Researcher: This site on the Rieske (2Fe-2S) protein from a Bdellovibrionales bacterium mixes greasy side chains with acidic ones, along an exposed strand and nearby loops. How does a 69-residue minibinder satisfy both kinds of chemistry?

The target is: MPNFVKVAELDELNENAGLMVELEGEQVAIFLVDGKPLAVQDKCPHRGAPLSEGQRTGTVVRCPWHAAKFDLVTGKVLNPPARRDLHCYKAETRADGVYLSLERDATSNESSS

The starting binder is: QRISREEAYDRVFEIIERFREERGLRGVLVLRVTHPDPDRPILRARFRFIDGDRIVDRYLEIEYDRDDQ

Computed backbone of the complex, before any changes:
């Protein structure tokens, strides 16, 4: 079973801005999209920009430094200058907070790894 | 101090990491960065460490050069 850890209060996550959490050395950006938490690596694979600070439109986030875009559902890179997909994590909201799992399921980003 | 926006983000993480090390904190870090005034080049970073029953909540602001000069 995935090991979920509470990383935030429900009121800390909103539709307007991302939240960065660091759990066990992993920096993770969490976004709320249509009421669902979507979690991806925070460091843009281009130069390490904080994706949690990026502009979000629907399920797409734009890196704040060099405008690479990523699909938050799949983790897929959508344009240069970034050239690698994001690692995705499982996140869920529960009655008492936001929970994150660092355990990686092969199906979380829909890649055929 | 005159630093770029990118350097200001790096400086935020450097300050937070130093804070963690000095206090021996090992739990979850939660970070939210905002720009409190869109017309001023200031980052506001609110950070929190959650390590079991230990909760530390702080913030800092860093002024940067608006065009990375």

Modeller: Every structure and binding effect here is a computed prediction, not a measurement. The starting binder pairs its first strand with the target's backbone at Met20 and Glu22, while its helix reaches the target's Trp65. Each trial is compared with the incumbent, the best design so far.

Researcher: The binder's Phe13, in the helix, rests against the target's Met20. Does F13M compromise recognition of the target?

Modeller: No, predicted recognition improves, and Met13 is kept. It only grazes the target's Met20 and Gln27, so a flexible chain may simply fit better than a rigid ring.

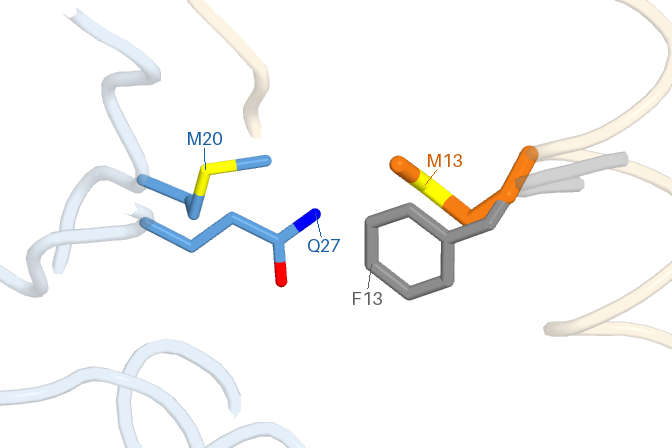
F13M beside target Met20 and Gln27, with the old side chain gray, the new one orange and target residues blue. In every panel, a dashed line is a polar contact in that particular model; some don't hold up in repeat predictions, and the text doesn't count them.

Researcher: Arg48, on the binder's second strand, forms a salt bridge with the target's Glu12. Does R48H disrupt association?

Modeller: Yes, modelled association is disrupted, so Arg48 stays. The binder adopts a different pose, with His48 hydrogen-bonding to the target's Lys6 backbone and touching Val7. Shorter and mostly neutral, histidine probably cannot replace the charge pair.

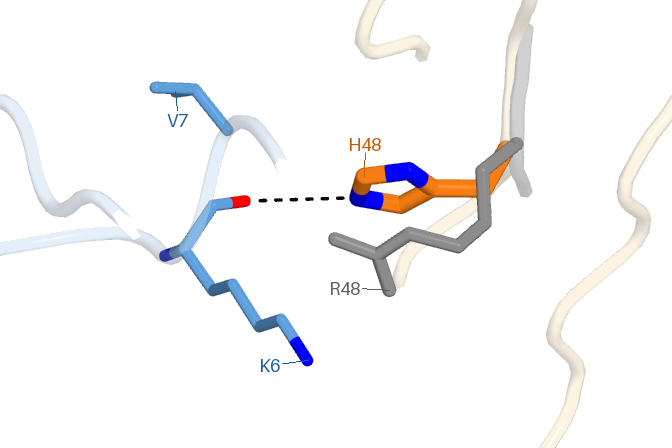
R48H with target Lys6 and Val7, the old binder overlaid on the new pose.

Researcher: The binder's Pro41 lies in a loop, with no lasting target contact. Does P41G reduce binding?

Modeller: No, it increases predicted binding and joins the incumbent. Gly41 makes no lasting contact either, so the interface does not explain the gain.

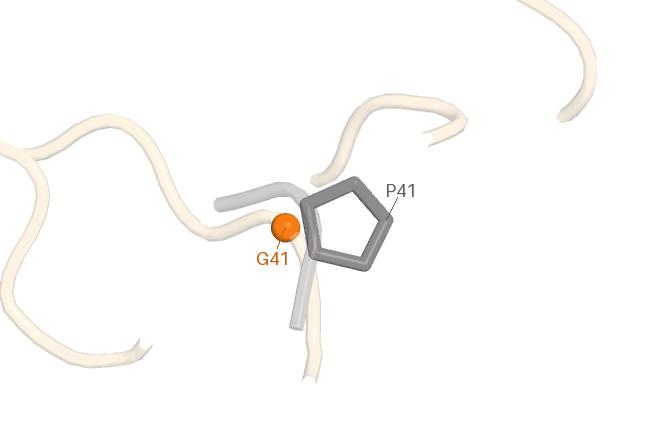
P41G, with no target residue close enough to draw.

Researcher: The binder's helical Arg20 brushes the target's Glu22. Its first-strand Arg32 hydrogen-bonds to the target backbone at Glu12, Ala17 and Gly18, and leans on Leu19. Would you expect R20N with R32M to help engagement?

Modeller: No, the pair should hinder it severely, and both arginines stay. Asn20 loses contact, while Met32 lies against the target's Glu12, Leu19 and Val21. The pose shifts, and the binder's Glu6 and Tyr9 leave Trp65. Methionine's inability to donate those hydrogen bonds is a plausible cause, but neither mutation is tested alone.

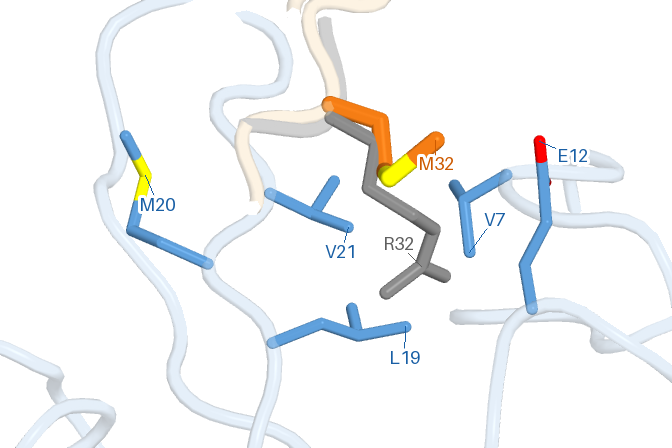
R32M with target Val7, Glu12, Leu19, Met20 and Val21, the old binder overlaid on the new pose.

Researcher: The binder's helical Asp10 skims the target's Trp65, and its first-strand Val28 contacts Val7. Does D10Y with V28I sacrifice binding strength?

Modeller: No, computed strength improves, and both are carried forward. Tyr10 settles against Trp65, and Ile28 reaches the target's Leu23 as well as Val7. Each plausibly buries more nonpolar surface, though their contributions cannot be separated.

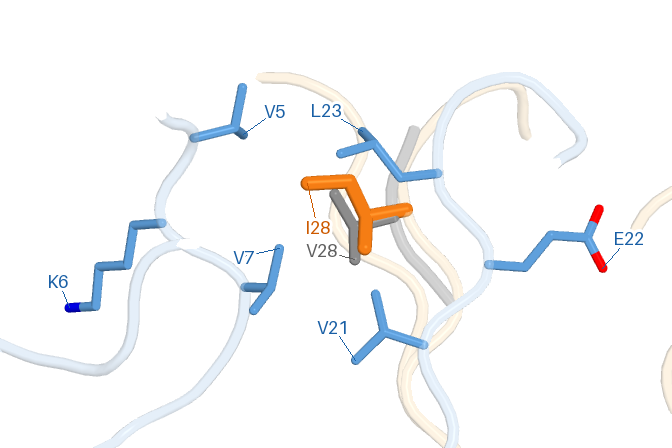
V28I amid target residues including Val7, Val21 and Leu23.

Researcher: Back to the binder's Arg48 and its bridge to the target's Glu12. Does R48A compromise recognition?

Modeller: Yes, predicted recognition suffers badly, and the incumbent stands. Ala48 has no stable target contact. Together with the histidine result, this suggests the position needs a long, positive side chain.

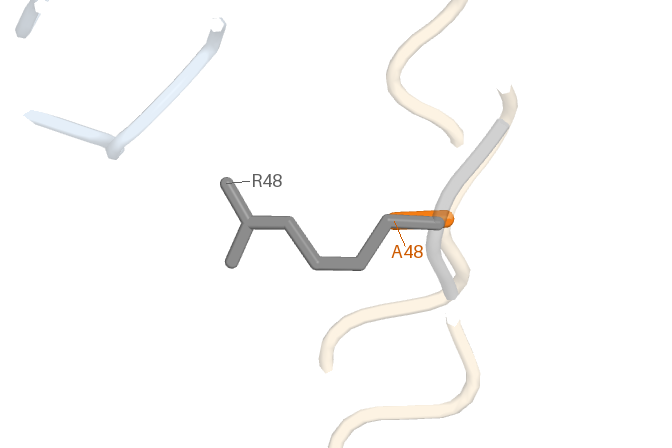
R48A, the old binder overlaid on the new pose, with no target residue close enough to draw.

Researcher: Gln1, at the binder's tip, has no persistent target contact. Does Q1P disrupt association?

Modeller: No, modelled association is essentially unaffected, and Gln1 stays. Proline also sits clear of the interface, which probably explains the indifference.

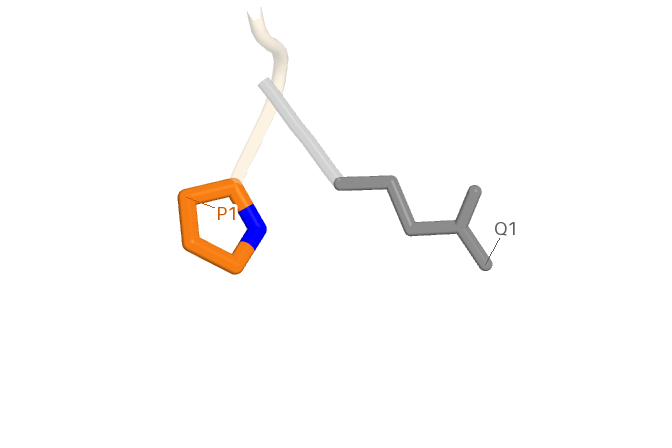
Q1P, with no target residue within drawing range.

Researcher: His35, in a binder loop, hydrogen-bonds to the target's Glu53. Does H35N reduce binding?

Modeller: Yes, it reduces predicted binding, so His35 remains. Asn35 holds no contact with the target. Asparagine can donate hydrogen bonds, but may lack the reach or geometry for this one.

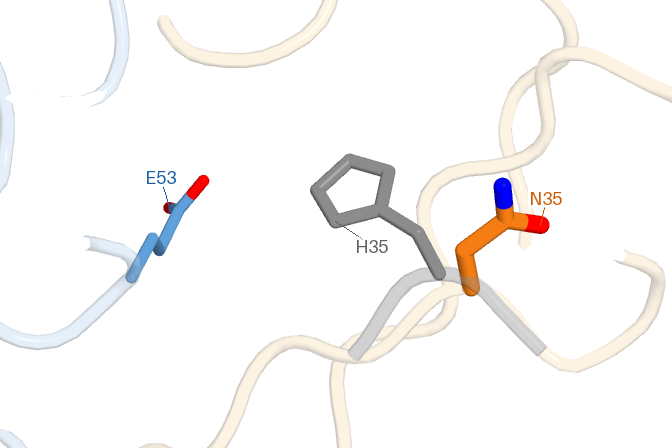
H35N near target Glu53.

Researcher: The binder's helical Glu14 has no regular target partner. Would you expect E14R to help engagement?

Modeller: No, predicted engagement seems unaffected, and Glu14 stays. Arg14 finds no partner either. Positive charge apparently needs careful placement, even near an acidic site.

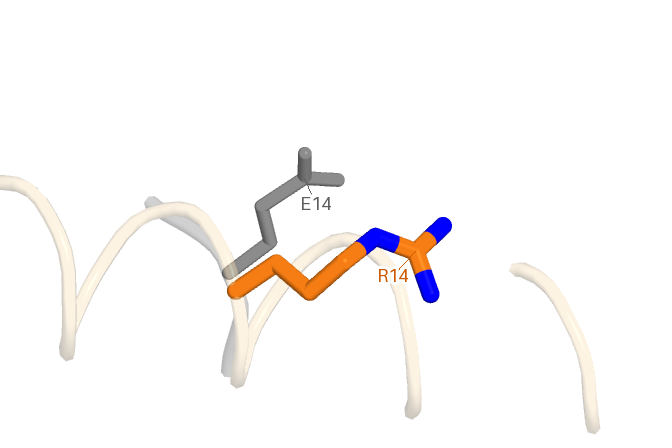
E14R, with no target residue near enough to show.

Researcher: The binder's Met13 lightly touches the target's Met20 and Gln27. Does M13S sacrifice binding strength?

Modeller: Yes, computed strength falls, so Met13 remains. Serine loses even those light contacts. Since methionine also beats phenylalanine, the position seems to prefer a pliable nonpolar chain with some length.

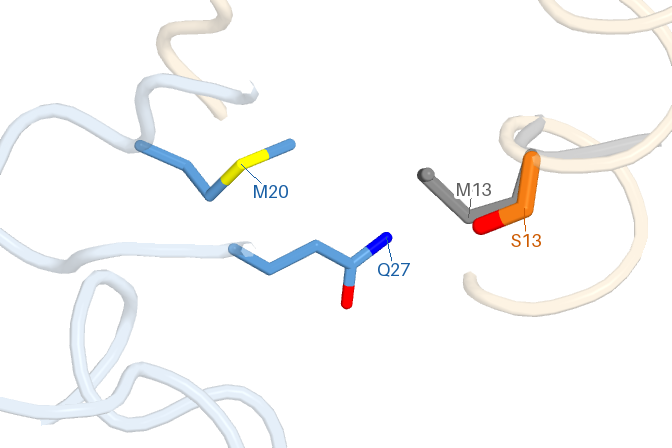
M13S near target Met20 and Gln27.

Researcher: Asp57 and Ile62, on the binder's third strand, lack stable target contacts. Does D57T with I62V compromise recognition?

Modeller: No, predicted recognition is about the same, and neither is adopted. Both new residues stay off the interface. A salt bridge appears between the binder's Arg46 and the target's Glu12, without evident net benefit.

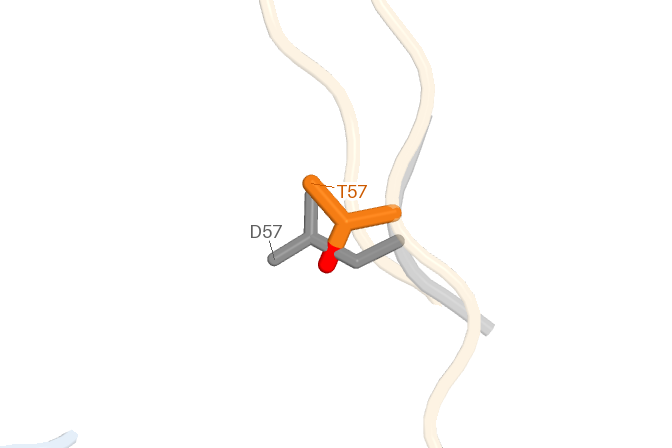
D57T, with no target residue close enough to draw.

Researcher: Leu29, on the binder's first strand, pairs backbone to backbone with the target's Glu22 and also lies against it. Does L29R disrupt association?

Modeller: Yes, modelled association is severely disrupted, and Leu29 stays. No reliable pose emerges, so the new contacts are unknown. Arginine might seem a natural partner for glutamate, but leucine may provide packing that holds the strand in place.

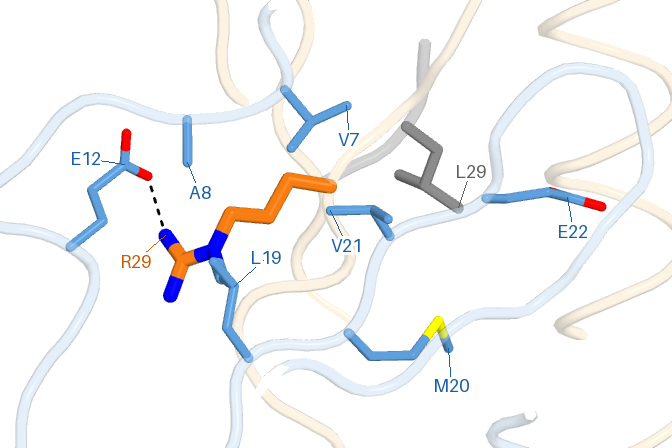
L29R with target residues including Met20, Val21 and Glu22.

Researcher: The binder's helical Glu6 rests on the target's Trp65. Does E6L reduce binding?

Modeller: Yes, it reduces predicted binding, and Glu6 is retained. Leu6 still contacts Trp65, so the contacts leave the loss unexplained.

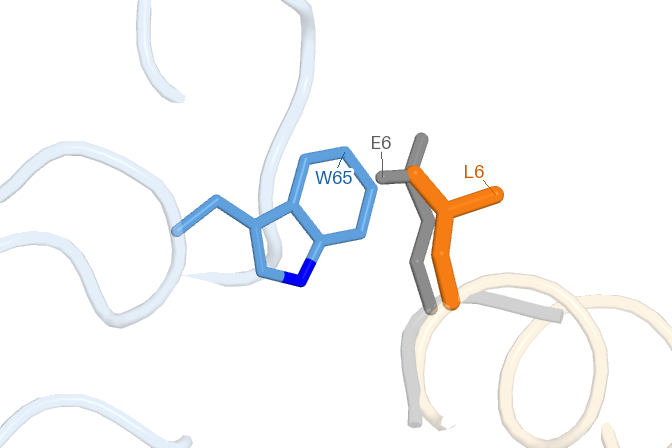
E6L beside target Trp65.

Researcher: The binder's Tyr10 also lies against the target's Trp65. Would you expect Y10W to help engagement?

Modeller: No, predicted engagement is about level, so Tyr10 stays. Trp10 makes the same contact, suggesting that either aromatic ring is large enough.

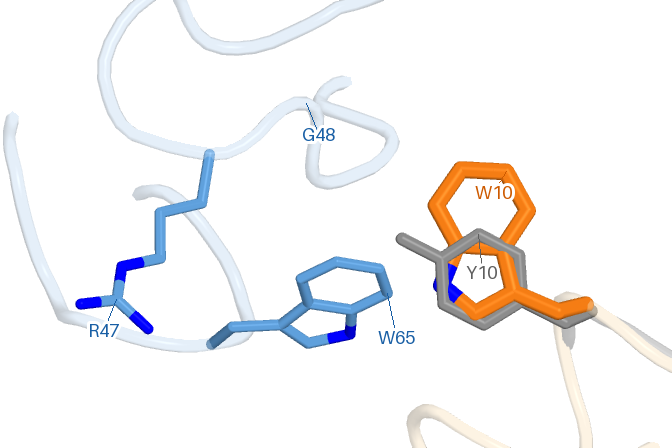
Y10W with target Arg47, Gly48 and Trp65.

Researcher: Again, the binder's Glu6 touches the target's Trp65. Does E6N sacrifice binding strength?

Modeller: Yes, computed strength drops, and Glu6 remains. Asn6 keeps the contact and adds a hydrogen bond to Trp65, but the binder's Arg5 loses its salt bridge to the target's Glu53. With leucine also worse, glutamate's charge or length may matter, perhaps for organizing this end of the helix.

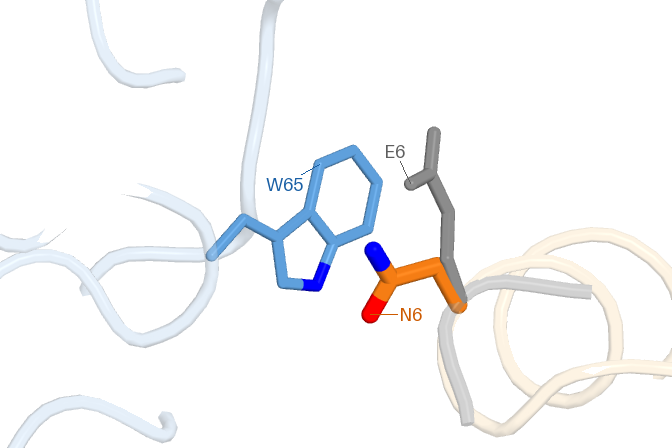
E6N beside target Trp65.

Researcher: Leu31, on the binder's first strand, shares backbone hydrogen bonding and close packing with the target's Met20. Does L31D compromise recognition?

Modeller: Yes, predicted recognition is heavily compromised, so Leu31 stays. The pose shifts, leaving Asp31 near the target's like-charged Glu12. The binder's Leu29 loses its backbone pairing, and Ile28 leaves Val7 and Leu23. Aspartate suits strands poorly and is costly to bury, which probably unsettles this whole edge.

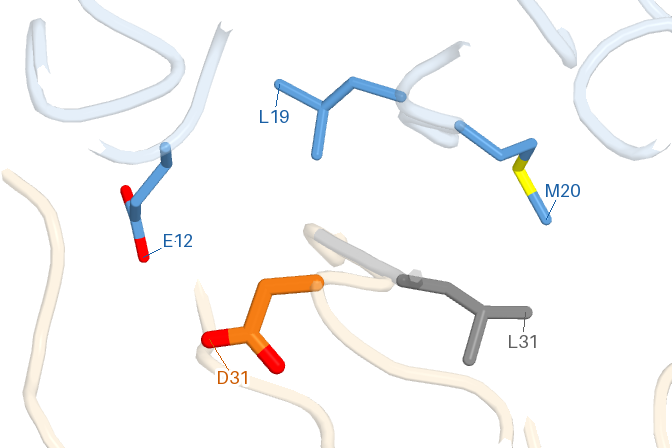
L31D with target Glu12, Leu19 and Met20, in close-up.

Researcher: Asp68, in the binder's tail, has no sustained target contact. Does D68L disrupt association?

Modeller: No, modelled association is promoted, and Leu68 is kept. It also stays off the target, so the contacts offer no explanation.

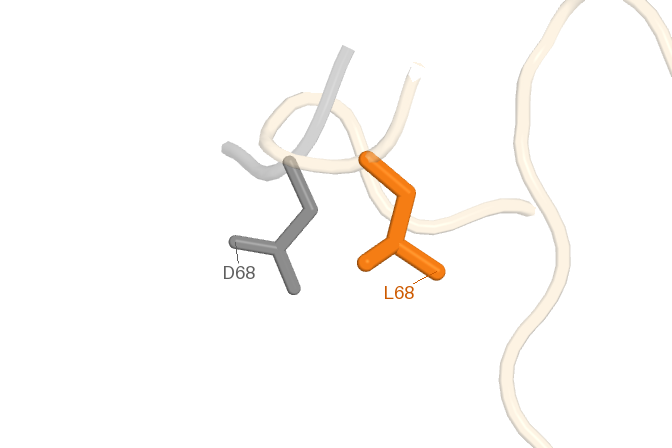
D68L, with no target residue within drawing range.

Researcher: Which design comes out best overall?

Modeller: The one carrying D10Y, F13M, V28I, P41G and D68L. It is predicted to be far better than the start, with a confidently modelled interface.

Its sequence is: QRISREEAYYRVMEIIERFREERGLRGILVLRVTHPDPDRGILRARFRFIDGDRIVDRYLEIEYDRDLQ

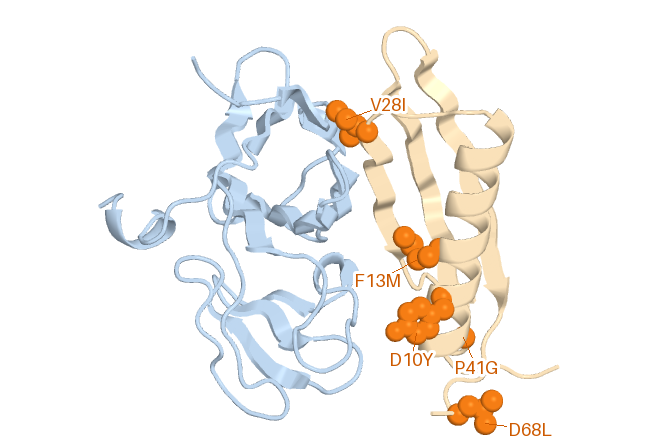
The final complex, with the target pale blue, the binder pale orange and side chains that differ from the start as orange spheres.

Researcher: What does this target want from a binder?

Modeller: The predictions favor a nonpolar strand paired with the target's Met20 and Glu22. The binder's Leu29 and Leu31 supply that pairing, Ile28 covers the target's Val7 and Leu23, and Val30 covers Leu19. On the binder's helix, they favor Glu6 and aromatic rings at positions 9 and 10 around the target's Trp65, with a flexible nonpolar chain at position 13.

Around that core, they favor donors with enough reach: the binder's Arg48 for the target's Glu12, His35 and Arg5 for Glu53, Arg20 for Glu22, and Arg32 for the backbone at Glu12, Ala17 and Gly18. The cases for Arg5, Arg20 and Arg32 are less direct, since none is mutated alone. The predictions argue against charge at binder positions 29 and 31, against shortening Arg48 or His35, and against assuming that an extra hydrogen bond or a greasier contact is a gain.